Substitutions in a minibinder against an Aspergillus BTB domain-containing protein

Target, a BTB domain-containing protein from Aspergillus (possibly one domain of it): MFASSDLHTLNIESPRSQYFLNPLFSDIILICDGQYFPAHRPIICLQSRYFARTIDQSLSYPEMNRTRPILLRHTPPYLLIRVLEFLYKGDYTVSSATILSAIDSGLLHENTAVTRTPNANIANAVDRDRLAIRYAACFHARVYAQAEYLVIESLHALAADRFSTALW

Starting binder: MSDEERQGKSIIRLLLDFLKKNDKYFDPEKLKKRQKEIEEETGGDLDEEVQEMFDLLFKLVKVAKEKFGGDASADEILKDLLKDE

Backbone model:
């Protein structure tokens, strides 16, 4: 007897998504602003022609028992995390925390939102939501630029659509 | 090419494609109205980065209307903008 309803409709935890930023079975390292990100060649190469070409070239030479780390000179970590999120999970998230980390050397809005009363947590959340609204379109535009650079057509289209929705 | 220059070209392409898909944004007054709506939703202040994005949108609307009449692709307009640099 098949009970297929839960397996076919339950899509949150695809096998691929469990490996997001997970060193288990990692076969390549991405280096971004001095930070190390474990990744999995079958997952990142499937949709990115940039990774597919870069990794294919490194495998063609005799010195490689394993794939060399890839240095991403043009991708800041906060955007790389969104790109990897998309490649592993099929979507990328936008939240107050995500936006704040993107602009974070300032951290100025975080301090203005803190108070000591029970309503302080509510005011802090409202201030973070306002910041996210202000940056949502710009954030998606930056994801768009990264998707173009890494040649990820599906993310490129998604970021363009989200930019339009956020701005309109 | 610097990271900022490459990202800037990609963002200009995005903005031009956005403007072309939304014919009503070739009206600067509607674009200004949208800018004010966002400013009100966010408590009265636009962040510098958001302000710069709108400034670029207004410039691109002007270029698209004056040089192309709204009939060129984003790549064609971008190529023309880069000739002057």
């Amino acid at each position: 007897m098949f009970a297929s309803s839960d397996l076919h409709t339950l899509n949150i935890e695809s096998p691929r998504s469990q490996y997001f930023l997970n060193p288990l079975f990692s076969d390549i390292i991405l280096i971004c602003d001095g930070q190390y990100f474990p990744a999995h060649r079958p997952i990142i190469c499937l949709q990115s022609r940039y990774f597919a070409r870069t990794i294919d070239q490194s495998l063609s030479y005799p010195e490689m028992n394993r794939t060399r780390p890839i240095l991403l000179r043009h991708t800041p970590p906060y955007l790389l995390i969104r790109v990897l999120e998309f490649l592993y999970k099929g979507d990328y998230t936008v939240s107050s925390a995500t936006i704040l980390s993107a602009i974070d050397s300032g951290l100025l809005h975080e301090n203005t939102a803190v108070t000591r009363t029970p309503n302080a947590n509510i005011a802090n959340a409202v201030d973070r939501d306002r910041l996210a609204i202000r940056y949502a379109a710009c954030f998606h535009a930056r994801v768009y630029a990264q998707a173009e650079y890494l040649v990820i057509e599906s993310l490129h289209a998604l970021a363009a659509d989200r930019f339009s929705t956020a701005l309109w | 090419m610097s990271d900022e220059e490459r990202q800037g070209k990609s963002i200009i392409r995005l903005l031009l494609d956005f403007l072309k898909k939304n014919d009503k944004y070739f009206d600067p007054e509607k674009l200004k109205k949208r800018q004010k709506e966002i400013e009100e939703e966010t408590g009265g202040d636009l962040d510098e980065e958001v302000q710069e994005m709108f400034d670029l949108l207004f410039k691109l609307v002007k270029v698209a209307k004056e040089k192309f009449g709204g009939d060129a692709s984003a790549d064609e307009i971008l190529k023309d903008l880069l000739k002057d640099e």

All structures and binding outcomes here are computed predictions, with no laboratory measurement behind them.

1. Q: How does Q7L, in binder helix 1, compare with the starting design?
A: It comes out about level in the prediction, so the start remains the incumbent. Gln7 only grazes target Ala145 and Gln146, whereas leucine rests against target Arg142. Binder Arg6 also gains a hydrogen bond to target His74, but neither contact brings a clear benefit.

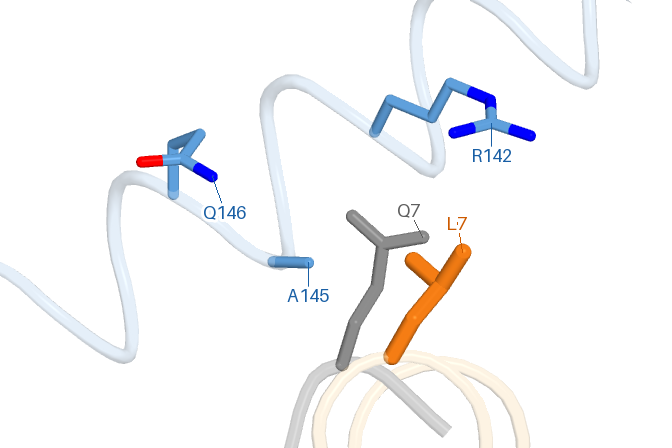
Q7L beside target Arg142, Ala145 and Gln146, with the old side chain gray, the new one orange and target residues blue. These views use one predicted model apiece and draw its polar contacts as dashes; the text counts only contacts that most of the models share.

2. Q: What does T42Q, in binder helix 2, do?
A: It comes out ahead in the prediction and becomes the incumbent. Thr42 sits against target Ile133 and Arg134, which glutamine only brushes. The contacts do not explain the gain, though glutamine generally suits a helix better than β-branched threonine.

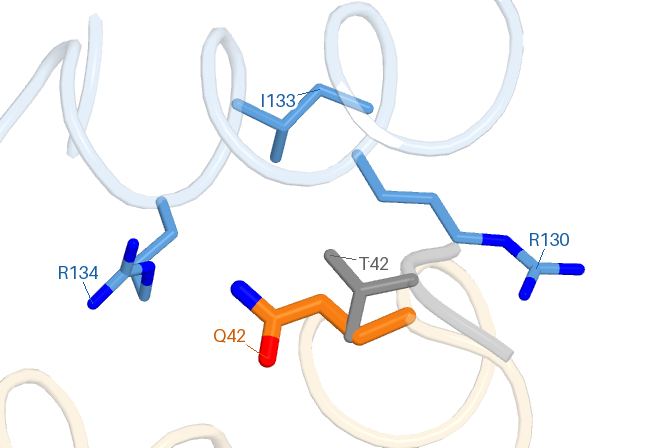
T42Q with target Arg130, Ile133 and Arg134.

3. Q: How does I38L, also in helix 2, fare?
A: It is expected to hurt and is dropped. Both isomers make only glancing contact with target Leu167. Binder Arg6 loses a hydrogen bond to the backbone of target His74, but that distant change offers no clear explanation.

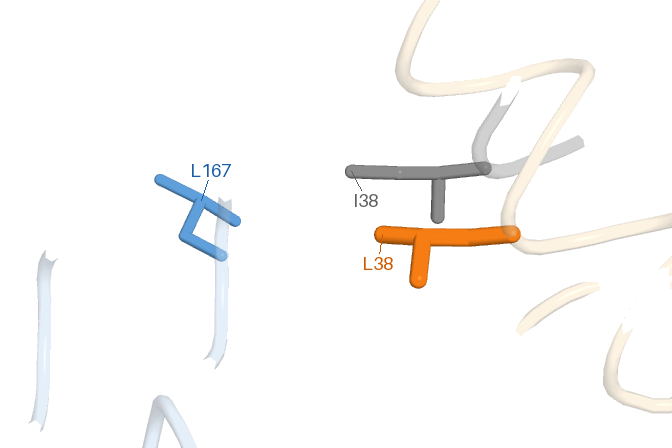
I38L with target Leu167.

4. Q: What follows from K65S, in binder helix 3?
A: The variant falls behind in the prediction. Neither side chain has lasting contact with the target. Elsewhere, binder Phe26 leaves target Trp168, binder Val50 moves from target Arg134 to Tyr135, and the Arg6 backbone bond goes. Serine's weaker helix preference may affect the fit indirectly.

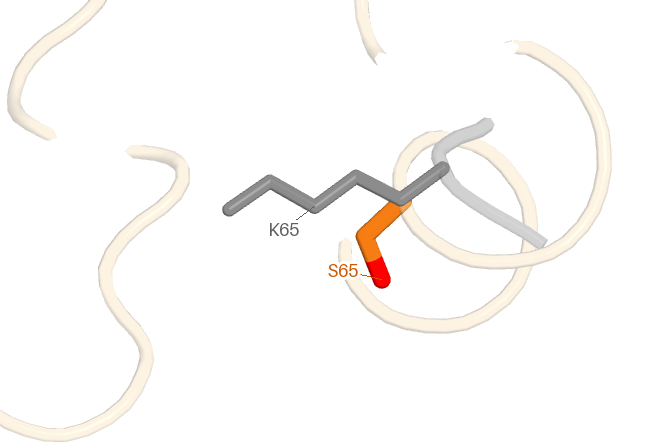
K65S, with no target residue near enough to draw.

5. Q: What is the effect of R13G, in helix 1?
A: It is expected to hurt badly. Binder Arg13 forms a salt bridge with target Glu148, while glycine merely skims target Tyr144. Losing the charge pair is the likely cost, and glycine may also loosen the helix.

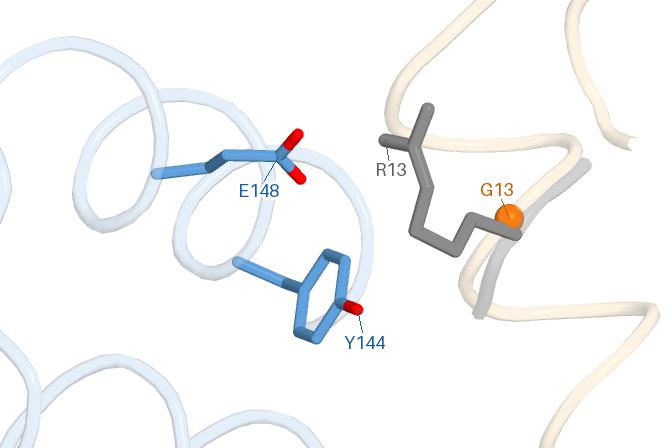
R13G with target Tyr144 and Glu148.

6. Q: Where does R34Y, in helix 2, leave the design?
A: Far behind in the prediction. Binder Arg34 donates a hydrogen bond to the backbone of target Leu167 and lies against Trp168. With tyrosine, the binder cannot be placed reliably. A rigid ring probably cannot reproduce arginine's flexible reach to that backbone.

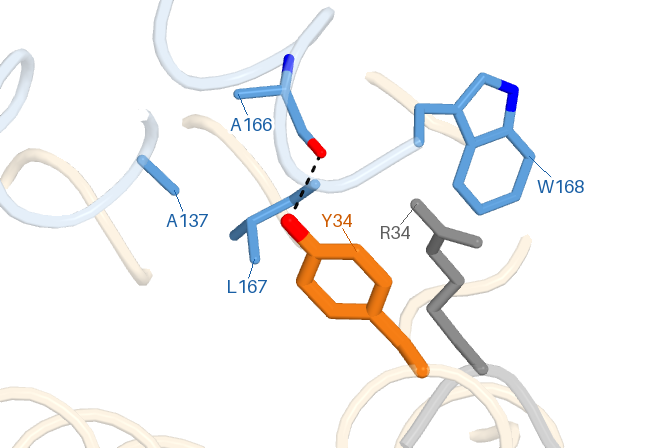
R34Y with target Ala137, Ala166, Leu167 and Trp168.

7. Q: How does F18L, in helix 1, compare with the incumbent?
A: It comes out behind in the prediction. Binder Phe18 spans target Phe163, Ser164, Leu167 and Trp168, and leucine retains only Phe163. The shorter, branched side chain apparently covers too little of this patch, despite being hydrophobic.

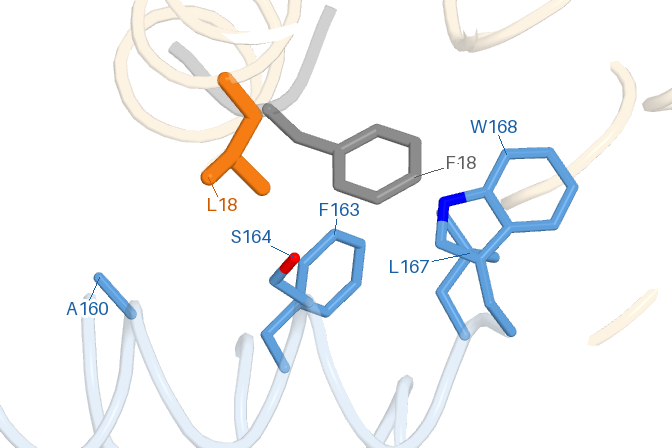
F18L with target Ala160, Phe163, Ser164, Leu167 and Trp168.

8. Q: What about R13Y?
A: The prediction puts it far behind. The salt bridge to target Glu148 disappears, and binder Tyr13 finds no stable partner. Bulk seems to be no replacement for positive charge here.

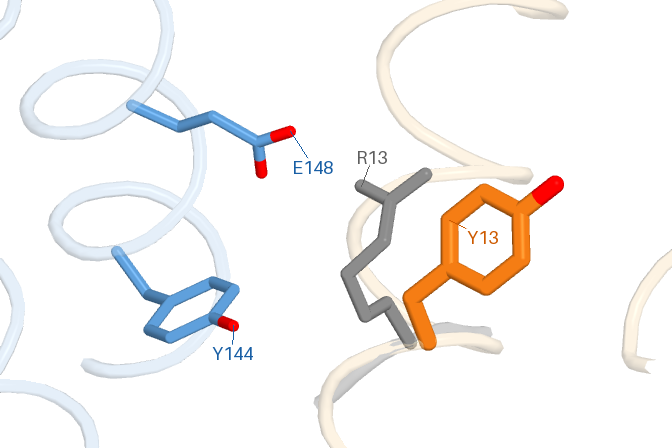
R13Y with target Tyr144 and Glu148.

9. Q: What happens with L15S+E41L, in helices 1 and 2?
A: The pair is expected to hurt considerably. Binder Leu15 nestles against target Phe163, which serine scarcely reaches. Position 41 stays out of regular contact as either glutamate or leucine. Lost hydrophobic packing is a plausible cause, but neither substitution is tested alone.

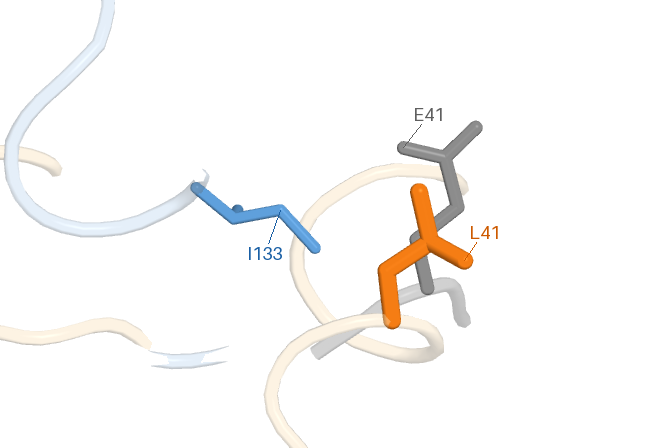
E41L with target Ile133.

10. Q: How does E41L+Q42A, in helix 2, perform?
A: It trails the incumbent in the prediction. Binder Leu41 now grazes target Arg130 and Ile133. Ala42 settles against target Arg134, replacing glutamine's light contact with Ile133 and Arg134. These small changes neither explain the setback nor show which substitution causes it.

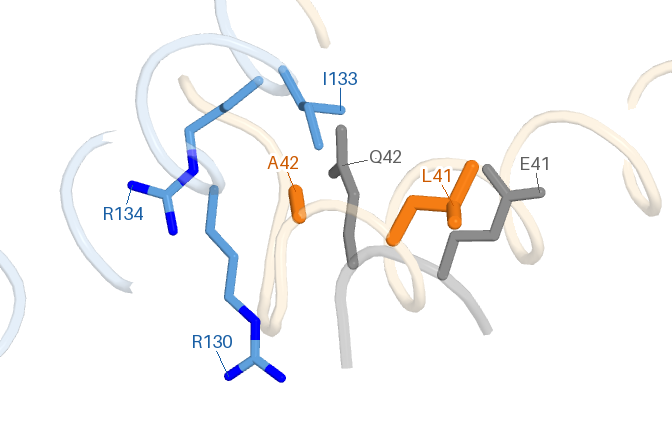
E41L+Q42A with target Arg130, Ile133 and Arg134.

11. Q: What is predicted for R13Q?
A: It comes out far behind, and the modelled complex has no dependable arrangement. Glutamine can form hydrogen bonds but lacks the charge that binder Arg13 offers target Glu148. Together with glycine and tyrosine, this suggests that the salt bridge itself matters.

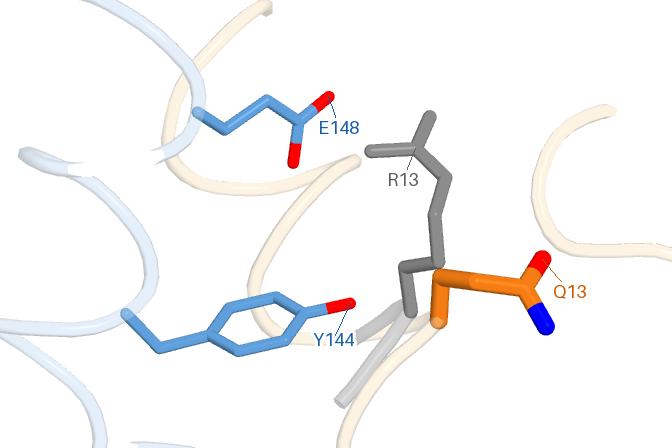
R13Q with target Tyr144 and Glu148.

12. Q: What does E41Y+Q42Y do?
A: It is expected to hurt severely. Binder Tyr41 leans on target Arg130 and hydrogen-bonds to it, where glutamate had no regular partner. Tyr42 goes beyond glutamine's light touch, lying against target Arg130, Leu131 and Arg134 and bonding to the backbone of Arg130 and Leu131. The added contacts do not account for the result; perhaps the adjacent rings strain the fit.

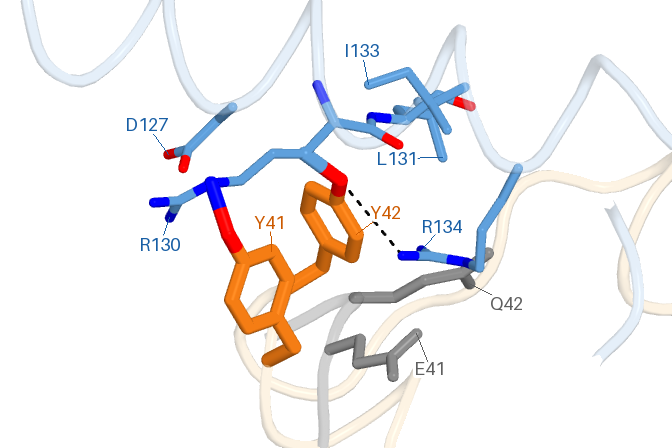
E41Y+Q42Y with target Asp127, Arg130, Leu131, Ile133 and Arg134.

13. Q: How does E49Q, in helix 3, fare?
A: It lands far behind in the prediction. Binder Glu49 touches target Cys138 and forms a salt bridge with Arg142, whereas glutamine lies against target Leu108 instead. Binder Val50 also loses target Arg134. Since the two side chains are similar in size, the carboxylate probably matters, though not necessarily through that particular bridge.

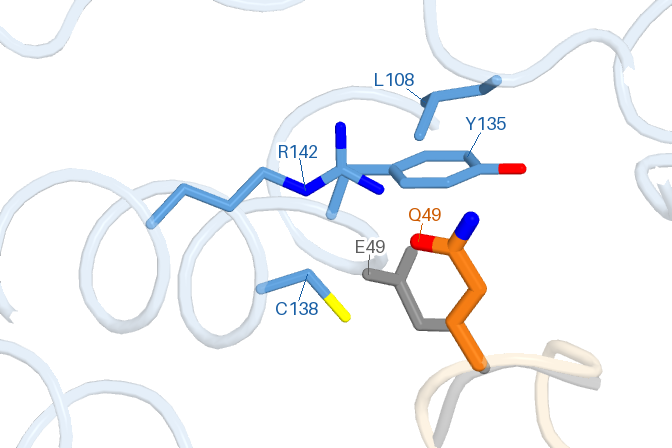
E49Q with target Leu108, Tyr135, Cys138 and Arg142, the old binder overlaid on the new pose.

14. Q: What comes of F18Q+E41S, in helices 1 and 2?
A: The pair is expected to help and becomes the incumbent, retaining T42Q. Binder Gln18 gives up target Leu167 but keeps phenylalanine's contacts with Phe163, Ser164 and Trp168. It adds hydrogen bonds to Ser164, Trp168 and the Ala160 backbone. Binder Asn22 and Tyr25 replace Phe26 against target Trp168, while Ser41 just brushes target Arg130. The amide plausibly satisfies polar groups that phenylalanine and leucine cannot, but the credit belongs to the pair.

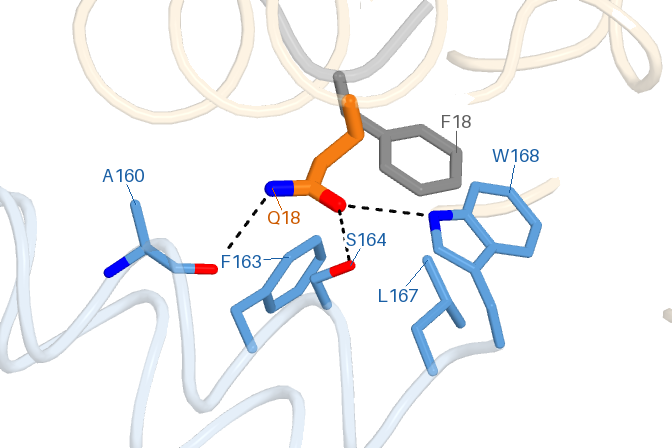
F18Q with target Ala160, Phe163, Ser164, Leu167 and Trp168.

15. Q: How does L14A+E49M, in helices 1 and 3, compare?
A: It finishes far behind in the prediction, with no trustworthy placement on the target. Binder Leu14 sits among target Ala141, Tyr144, Ala160 and Phe163, a hydrophobic site that alanine probably underfills. Methionine removes the carboxylate that binder Glu49 presents to target Arg142. Either loss could contribute.

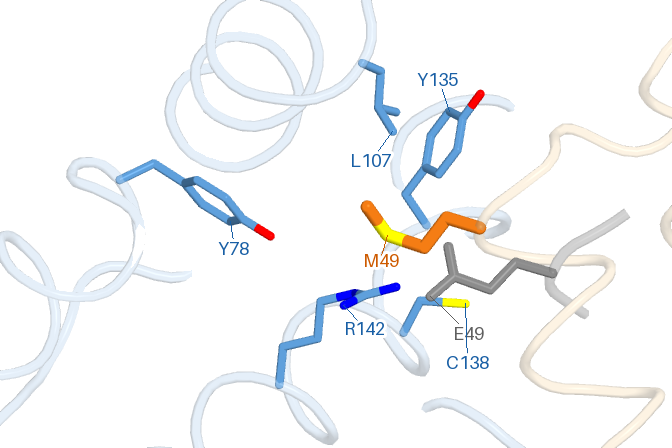
E49M with target Tyr78, Leu107, Tyr135, Cys138 and Arg142.

16. Q: What is the outcome of Y25M+G43D, both in binder loops?
A: A large setback is predicted. Binder Tyr25 rests against target Trp168, but methionine does not, and binder Gln18 and Asn22 lose Trp168 too. Position 43 has no persistent target contact either way. The ring may organize the group around Trp168, or the loop may need glycine's flexibility; this variant cannot separate the two.

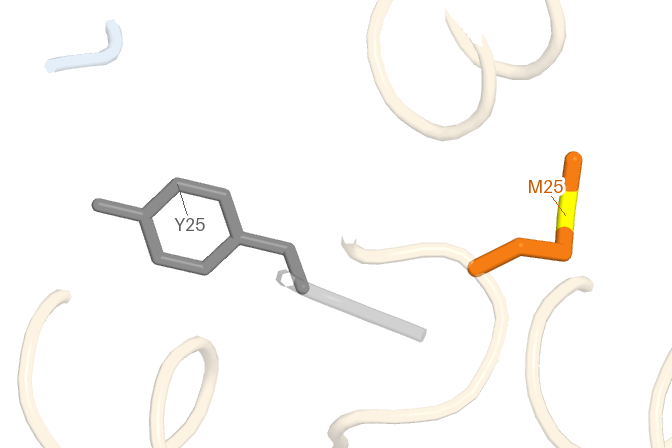
Y25M, the old binder overlaid on the new pose, with no target residue near enough to draw.

17. Q: What does D47P, in the loop before helix 3, do?
A: It comes out ahead in the prediction and is kept. Binder Asp47 contacts target Arg134, and proline lies against both Arg134 and Tyr135. Binder Asp45 gains a salt bridge with target Arg134. Binder Glu49 trades its bridge to target Arg142 for contact with Leu108 and a hydrogen bond to the His109 backbone. Proline may stiffen the loop in a shape that suits these interactions.

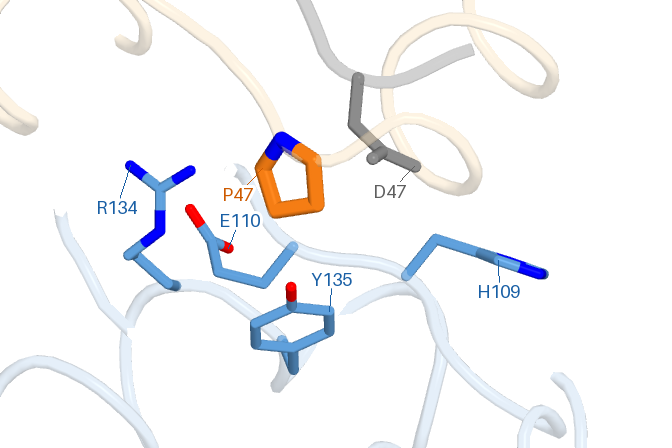
D47P with target His109, Glu110, Arg134 and Tyr135.

The best design overall carries F18Q+E41S+T42Q+D47P. It comes out far ahead of the start in the prediction, with a confidently modelled interface.

Final binder: MSDEERQGKSIIRLLLDQLKKNDKYFDPEKLKKRQKEIEESQGGDLPEEVQEMFDLLFKLVKVAKEKFGGDASADEILKDLLKDE

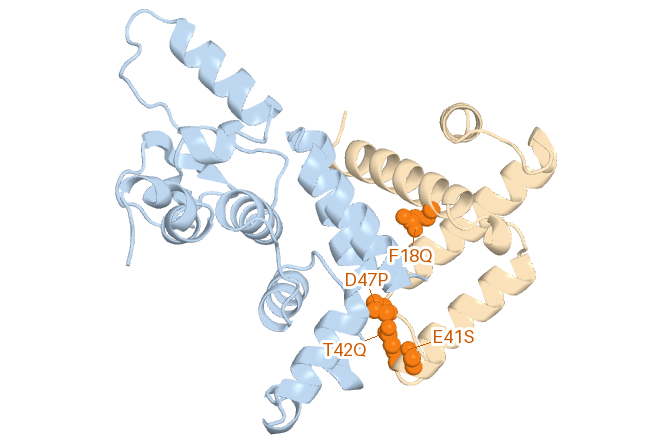
The final complex, with the target pale blue, the binder pale orange and side chains that differ from the start as orange spheres.

What does this target want from a binder? The predictions favor a hydrophobic center, with binder Leu14, Leu15 and Met53 around target Phe163, and binder Ile38 and Phe54 against target Leu167. Around it they favor specific polar partners: binder Arg13 for target Glu148, binder Arg34 for the target Leu167 backbone, and glutamate at binder position 49, which ends up beside target His109.

Near target Ser164 and Trp168, the favored arrangement has a hydrogen-bonding Gln18 supported by binder Asn22 and Tyr25, although Gln18 is tested only together with Ser41. By target Arg134 and Tyr135, the predictions prefer binder Gln42 and Pro47, with Asp45 supplying a negative charge.

They disfavor neutral replacements at binder positions 13 and 49, tyrosine at 34, leucine at 18 or 38, and serine at 65. Variants that shrink Leu14 or Leu15, replace Tyr25 and Gly43 together, or put tyrosines at both 41 and 42 also fall far behind, though only as paired substitutions. Extra contacts alone do not ensure better predicted binding.